Side-chain substitutions in a minibinder designed against a CENP-V/GFA domain protein

The target was a CENP-V/GFA domain-containing protein from a Rhodospirillaceae bacterium.

Target sequence: MLEMHSGGCFCGAVRYSTKGQPARSAVCHCRYCQLRTGTAFGISVYFSEDQVTFNNSVCDTFSYNTESGNTATLSRCITCGTTVSWRISIEALSDLVGIAGGTFDPPTFWYDLGREAFTRSKADFCQIVAPESYEDSPIYNPVKRDDGHLKGGI

Starting minibinder sequence: MTPEQRVYIRHEKLRRRLIRAEDEGDFALFDALADEMLADPDLARAAEKSPRTQAKLEKREARRAQ

Computed backbone of the complex, before any changes:
Amino acid sequence: MLEMHSGGCFCGAVRYSTKGQPARSAVCHCRYCQLRTGTAFGISVYFSEDQVTFNNSVCDTFSYNTESGNTATLSRCITCGTTVSWRISIEALSDLVGIAGGTFDPPTFWYDLGREAFTRSKADFCQIVAPESYEDSPIYNPVKRDDGHLKGGI
Amino acid sequence: MTPEQRVYIRHEKLRRRLIRAEDEGDFALFDALADEMLADPDLARAAEKSPRTQAKLEKREARRAQ
């Protein structure tokens, strides 16, 4: 059965809808996810492009290169700054649209969480219930540099 | 990329197709994809380790037993 969900940014200027189940979902503790959210981890929910529709959305973009050579491009509401979606060049994910998992309208966390990644950077107060857990990643080899030391802008 | 990572990615990509087929109610495609997954020893082992994939395969077996 095809499940439909909607979501968007804090102010309502960016709205999306999804159809069907996500292709992939994860909690990620890496420093990039901590910095982009200002919280202990990010929640990434990936869909194929045909599963997502954006309605009257006005976003700017922010792109950055990771230490491992991947490029991420975040789409953020130009009014309130909420990062709603992104594309990332990791080969296994490059054909998917990432949705910020906390931006769905209630029931906000309707999707099943598939794994937890980058636990090497996990804050001590977090415990995530996930069926799989990885110190770094099951789909690529990040550089060995401890991204737990990554400072903003460096 | 390690051989283990390649199997993980192959399994995940096939699971994405299982998910889509189930969403669309295309059970003929679902069954064909499940057969493909179980016919490859590497993918079958990956599926056995995955609770999410096992849940899909269990639903398939229940549907086919009726």

All structures and effects on binding described here were computed, and none was measured.

The first round combined Q5E and Y8E in the binder's first helix and gave a much poorer predicted binder than the starting design. Gln5 had hydrogen-bonded to the target's Asn141 and Tyr140 backbone, while Tyr8 had rested on Pro138 and Ile139 and hydrogen-bonded to Arg115 and Glu132. The variant could not be placed reliably on the target. Added negative charge or the missing ring may have been responsible, but the two were not separated.

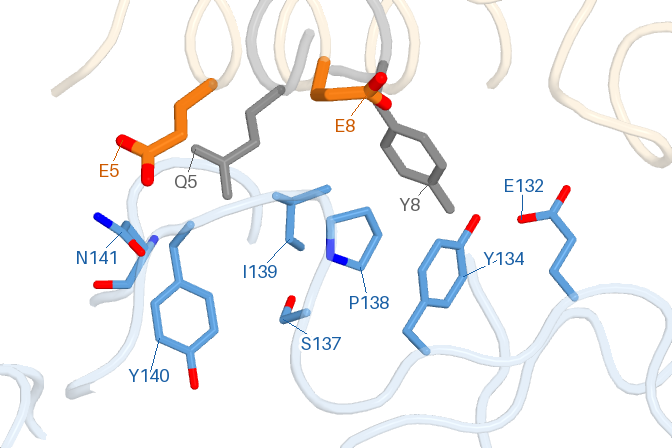
Q5E and Y8E near target Glu132 and Pro138 to Asn141, with old side chains in gray, new ones in orange and target residues in blue. Only one of the repeated predictions is pictured each time, with dashes for its possible hydrogen bonds; a bond that most other predictions lack is treated as absent in the text.

Round 2 paired M1F, at the binder's N-terminus, with Q5N, and the pair was predicted to be harmless but no improvement. Phe1 lay against the target's Glu91 and Tyr140, where methionine had made only glancing contacts. The shorter Asn5 kept touching Tyr140 but hydrogen-bonded to the Pro138 backbone instead. Elsewhere, binder Thr2 met target Asn141, and binder Arg16 lost its salt bridge to Asp95. Gains and losses may have cancelled, and the starting design remained the current lead.

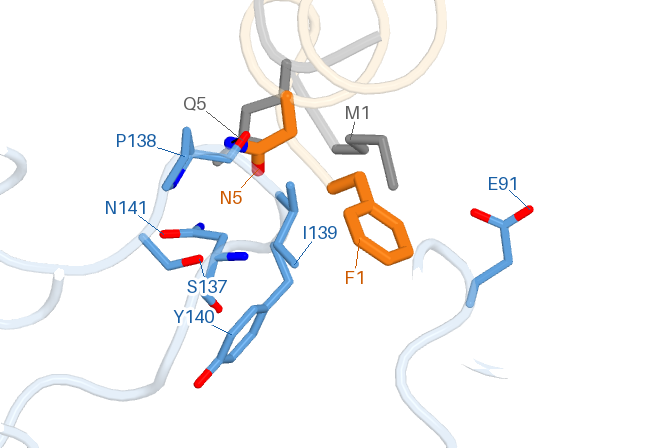
M1F and Q5N beside target Glu91 and Ser137 to Asn141.

With Q5H and R16F, both in the first helix, the design of round 3 was far less likely to bind, by the model. Arg16 had lain against the target's Ala23 and Leu96, hydrogen-bonded to the Ala92 backbone and paired with Asp95. Phenylalanine can supply neither polar interaction, and histidine may not have reproduced the bonds of Gln5. No dependable arrangement emerged to distinguish these explanations.

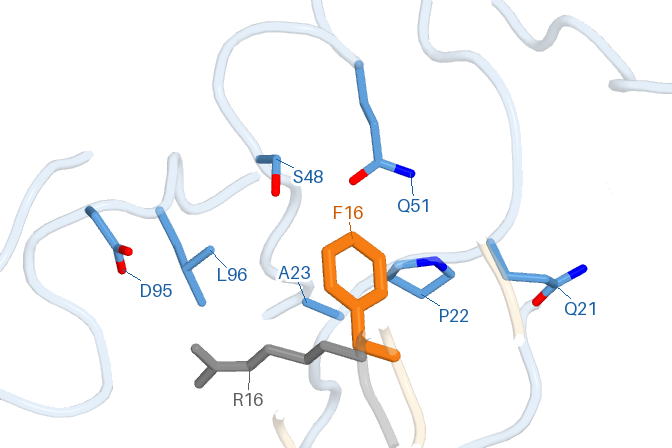
R16F with target Ala23, Asp95 and Leu96.

In round 4, I9L together with R16L was predicted to be very harmful, leaving the binder's position uncertain. Ile9, also in the first helix, had sat against the target's Ala92 and Ile139. Leucine would keep its nonpolar character while altering its shape, and at position 16 would give up the arginine's polar bonds. Either change could have contributed.

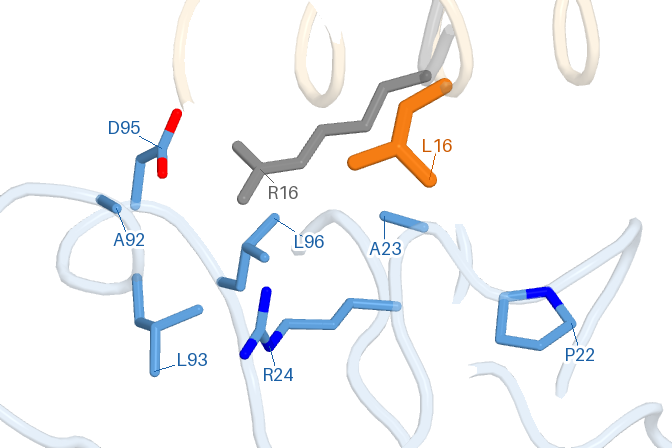
R16L overlaid on the earlier design's pose, near target Ala23, Ala92, Asp95 and Leu96.

Round 5 tested I9A alone and produced a much poorer predicted binder, with no well-defined complex. A methyl group probably could not fill the space that isoleucine had occupied against the target's Ala92 and Ile139, which suggested that this small hydrophobic contact mattered considerably.

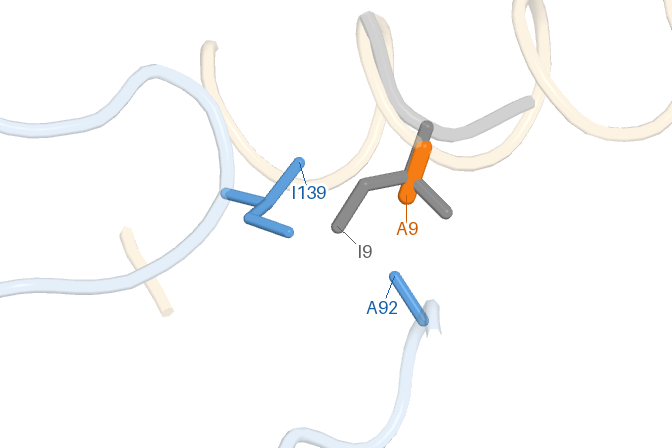
I9A opposite target Ala92 and Ile139.

D23L in the first helix and P51S in the fourth, made in round 6, left the design far less likely to bind, by the model. Asp23 had fitted against the target's Leu2, Gly20 and Gln21 and hydrogen-bonded to the Gln21 backbone, which a leucine side chain cannot do. Pro51 had only grazed target Pro131, although replacing it might have affected the binder's own helix. The variant had no reliable placement, and neither substitution could be singled out.

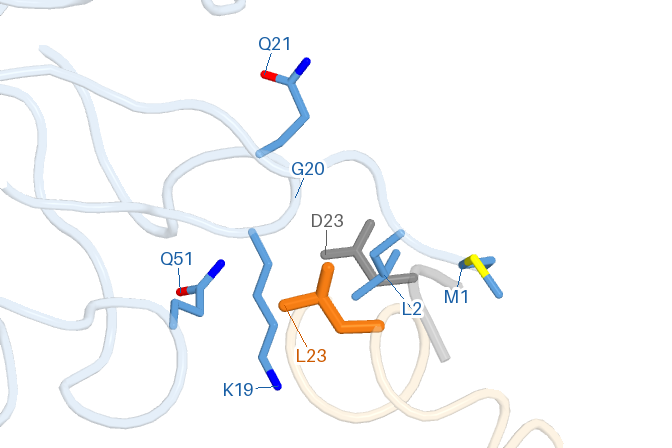
D23L beside target Leu2, Gly20 and Gln21.

The substitution in round 7, E12I, was predicted to be strongly harmful. From the middle of the first helix, Glu12 had formed salt bridges with the target's Arg24 and Arg115. Isoleucine would leave these positive side chains without their acidic partner, a likely reason why no convincing complex was obtained.

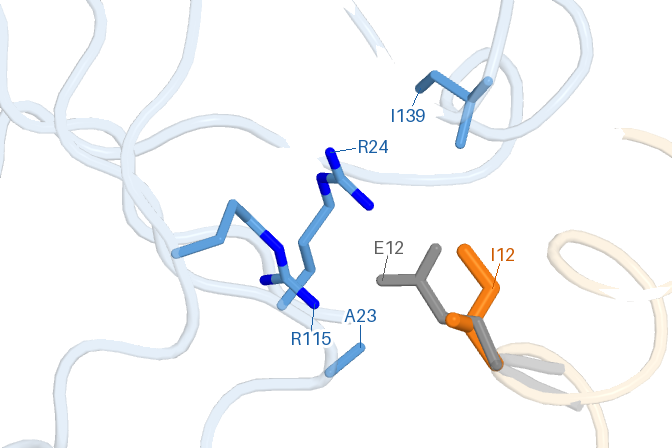
E12I overlaid on the earlier design's pose, near target Arg24 and Arg115.

Round 8 introduced D23P and, in the fourth helix, R52H, yielding a much poorer predicted binder with no settled position. Proline would remove the hydrogen bond from Asp23 to target Gln21 and could distort the helix. Arg52 had touched the target's Gly114 while lying near the similarly charged Arg115. Any relief of that repulsion by histidine could not be judged in this pairing.

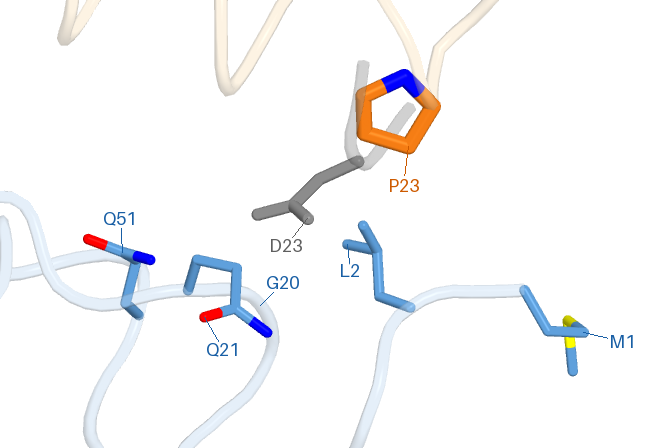
D23P beside target Leu2, Gly20 and Gln21.

R16K, in round 9, made the design far less likely to bind, by the model, and its placement became unreliable. Because lysine retains the positive charge, charge alone appeared insufficient here. Arginine's longer reach and flat guanidinium group may have been needed to lie against the target's Ala23 while bonding to the Ala92 backbone.

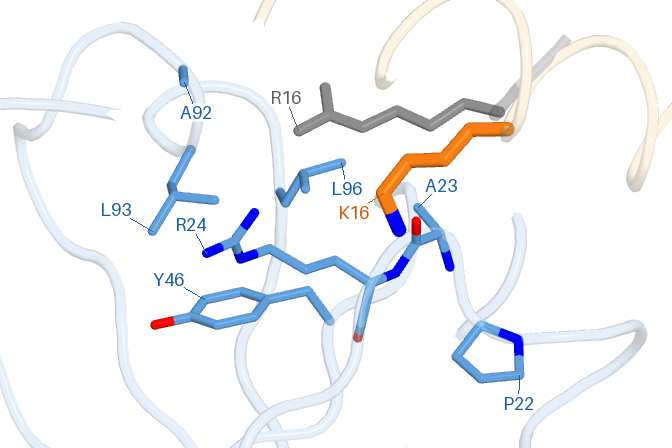
R16K overlaid on the earlier design's pose, near target Ala23, Ala92 and Leu96.

In round 10, Q5D was predicted to be very harmful and gave no trustworthy complex. Unlike glutamine, aspartate cannot donate a side-chain hydrogen bond to the target loop around Tyr140 and Asn141. The similarly sized asparagine had been tolerated alongside M1F, so negative charge or loss of the donor seemed a likelier cause than length.

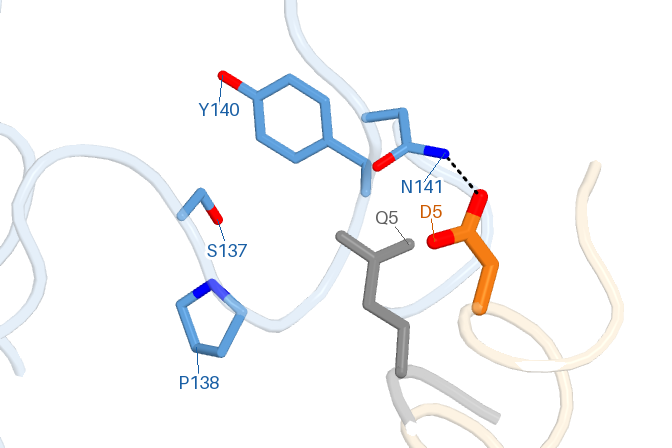
Q5D facing target Pro138, Tyr140 and Asn141.

Round 11 combined S50I, in the loop before the fourth helix, with R52Q, and the result was a better predicted binder. Ile50 settled against the target's Glu132, which serine had scarcely reached. Gln52 only brushed Asp112 to Gly114 and Pro131, but it removed a positive charge from beside target Arg115. Closer packing, reduced repulsion or both may have outweighed the bonds lost from binder Tyr8 to Arg115 and from binder Arg16 to Asp95. This design became the current lead.

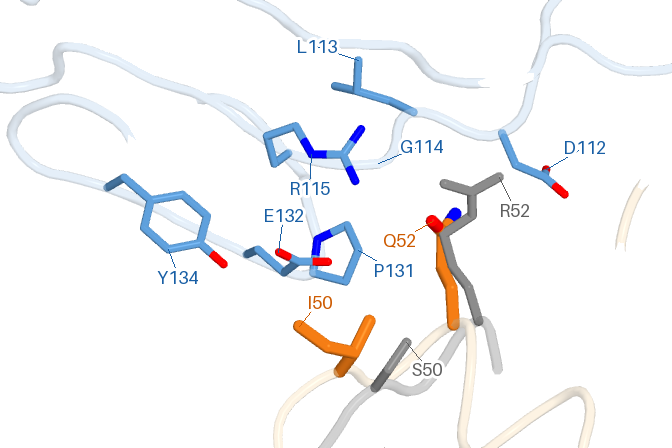
S50I and R52Q near target Gly114, Arg115, Pro131 and Glu132.

Added to that design in round 12, Q5K was predicted to be helpful. Lys5 kept the hydrogen bonds to the target's Asn141 and Tyr140 backbone, added one to the Ser137 backbone, lay along Pro138 and formed a salt bridge with Asp136. A long, positive donor appeared well suited to this loop, consistent with the earlier result for aspartate. Binder Met1 also moved against Ile139 and Tyr140, and binder Lys13 paired with target Glu91. The substitution was carried forward.

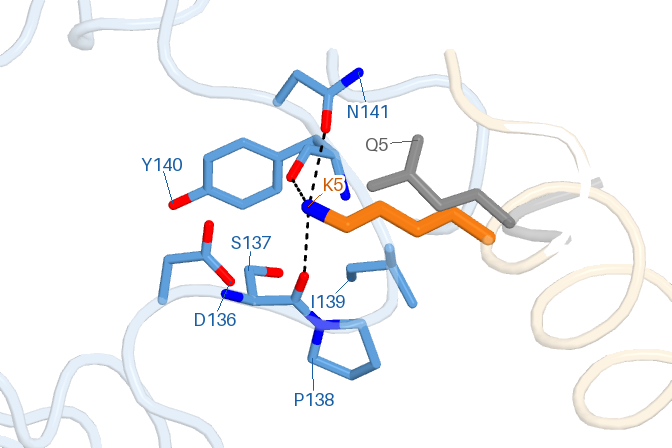
Q5K with the target loop from Asp136 to Asn141.

Round 13 made K5D and I9L, giving a much poorer predicted binder than the current lead. Asp5 touched the target's Ile139 but lost the lysine's salt bridge and hydrogen bonds, whereas Leu9 still met Ala92 and Ile139. Binder Met1 lost its packing and Tyr8 its bond to Glu132, although Arg16 regained Asp95 and Leu96. These contacts and round 10 pointed to the aspartate, without clearing the leucine.

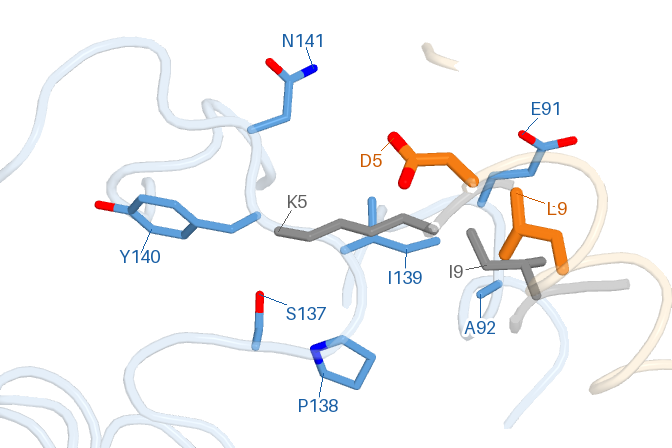
K5D and I9L near target Ala92 and Ser137 to Asn141.

After R16E in round 14, the design was far less likely to bind, by the model, and could not be positioned with confidence. In the current lead, Arg16 lay close to the target's Arg24, so reversing its charge might have eased a repulsion. However, glutamate could not replace its hydrogen bond to the Ala92 backbone and would sit near Asp95. As with lysine, the result suggested a need for arginine's particular geometry.

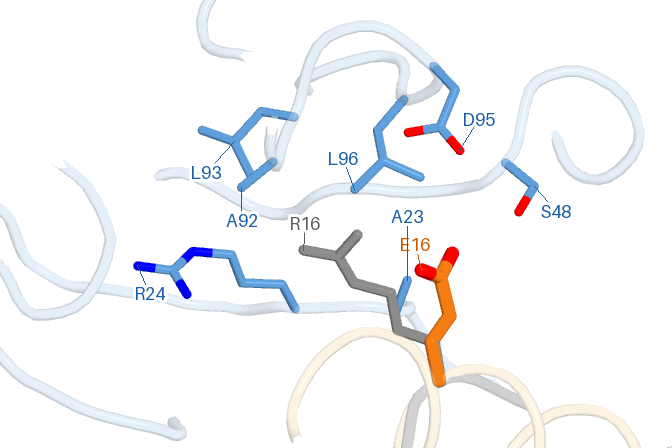
R16E overlaid on the earlier design's pose, near target Ala23, Arg24, Ala92 and Asp95.

Q52A, in round 15, was predicted to be harmless, with no clear gain. Gln52 had by then come to rest on the target's Pro131, while alanine made no persistent contact. The glutamine's packing therefore seemed to contribute little, and both residues avoided a positive charge beside target Arg115. The current lead kept Gln52.

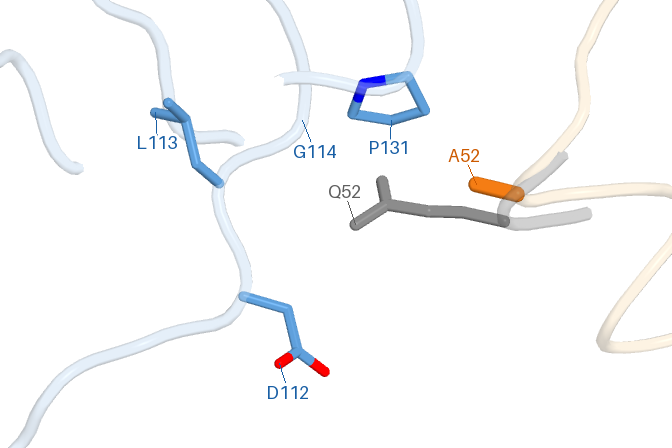
Q52A near target Asp112 to Gly114 and Pro131.

Round 16 paired K5Y with Y8I and gave a much poorer predicted binder that lacked a reliable placement. Tyrosine at position 5 gave up the charge that had engaged the target's Asp136. Isoleucine at position 8 removed both the ring that had covered Pro138 and Ile139 and the hydroxyl that had bonded to Glu132. The share of each loss was unresolved.

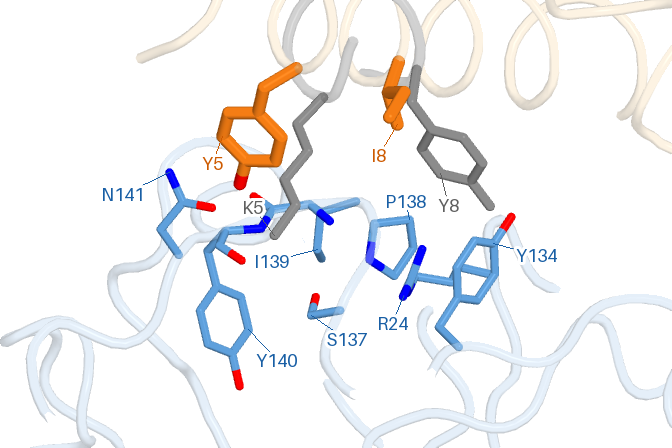
K5Y and Y8I overlaid on the earlier design's pose, near target Tyr134 and Ser137 to Asn141.

In round 17, M1V and T2D at the binder's N-terminus made the design more likely to bind, by the model, and both were retained. Val1 gave up the methionine's contacts with the target's Ile139 and Tyr140, and both new residues only skimmed Asn141. The contacts did not explain the gain. Aspartate can stabilize the start of a helix, but that remained conjecture, and neither substitution was tested alone.

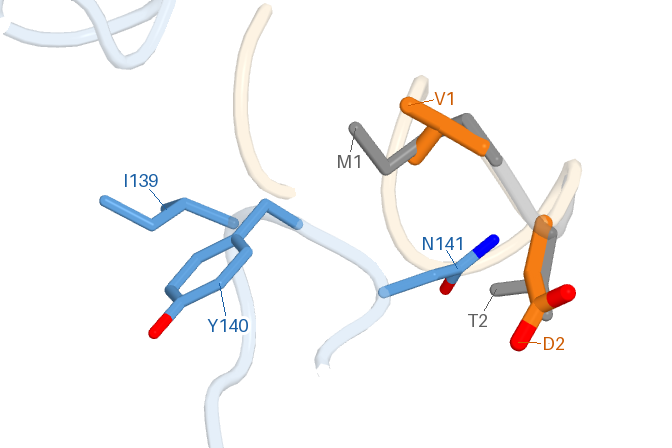
M1V and T2D near target Ile139, Tyr140 and Asn141.

This design, carrying M1V, T2D, Q5K, S50I and R52Q, was the best overall. It was a far better predicted binder than the starting design, and its interface was modelled with confidence.

Final minibinder sequence: VDPEKRVYIRHEKLRRRLIRAEDEGDFALFDALADEMLADPDLARAAEKIPQTQAKLEKREARRAQ

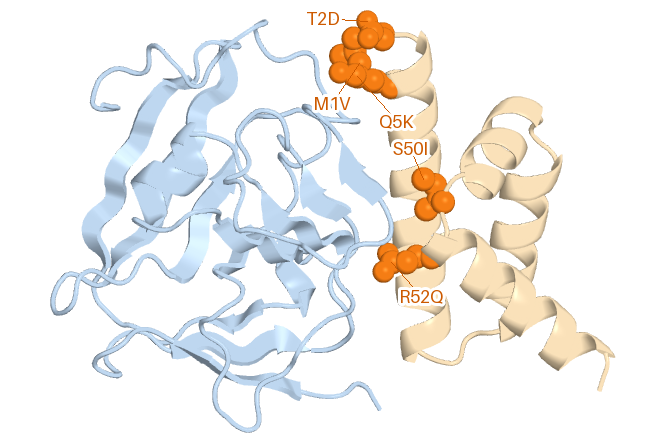
The whole final complex, with the target in pale blue, the binder in pale orange and side chains that differ from the start as orange spheres.

Overall, the predictions favored an interface carried by the binder's first helix. Position 5 was best served by lysine, donating hydrogen bonds to the target loop from Ser137 to Asn141, although its Asp136 salt bridge was absent from the final model. Position 9 called for hydrophobic bulk against Ala92 and Ile139, position 12 for an acid between Arg24 and Arg115, and position 16 for arginine reaching the Ala92 backbone. Tyr8, against target Pro138 and Ile139, and Asp23, bonded to target Gln21, also seemed worth preserving, though both were changed only in pairs. Binder Arg20 paired with target Asp50 in the starting and final models but was never tested.

At the periphery, the predictions favored Val1 with Asp2, and Ile50 against target Glu132 together with a neutral residue at position 52. They argued against an acid at position 5, a small side chain at position 9, a nonpolar one at position 12, and replacement of Arg16, even by lysine.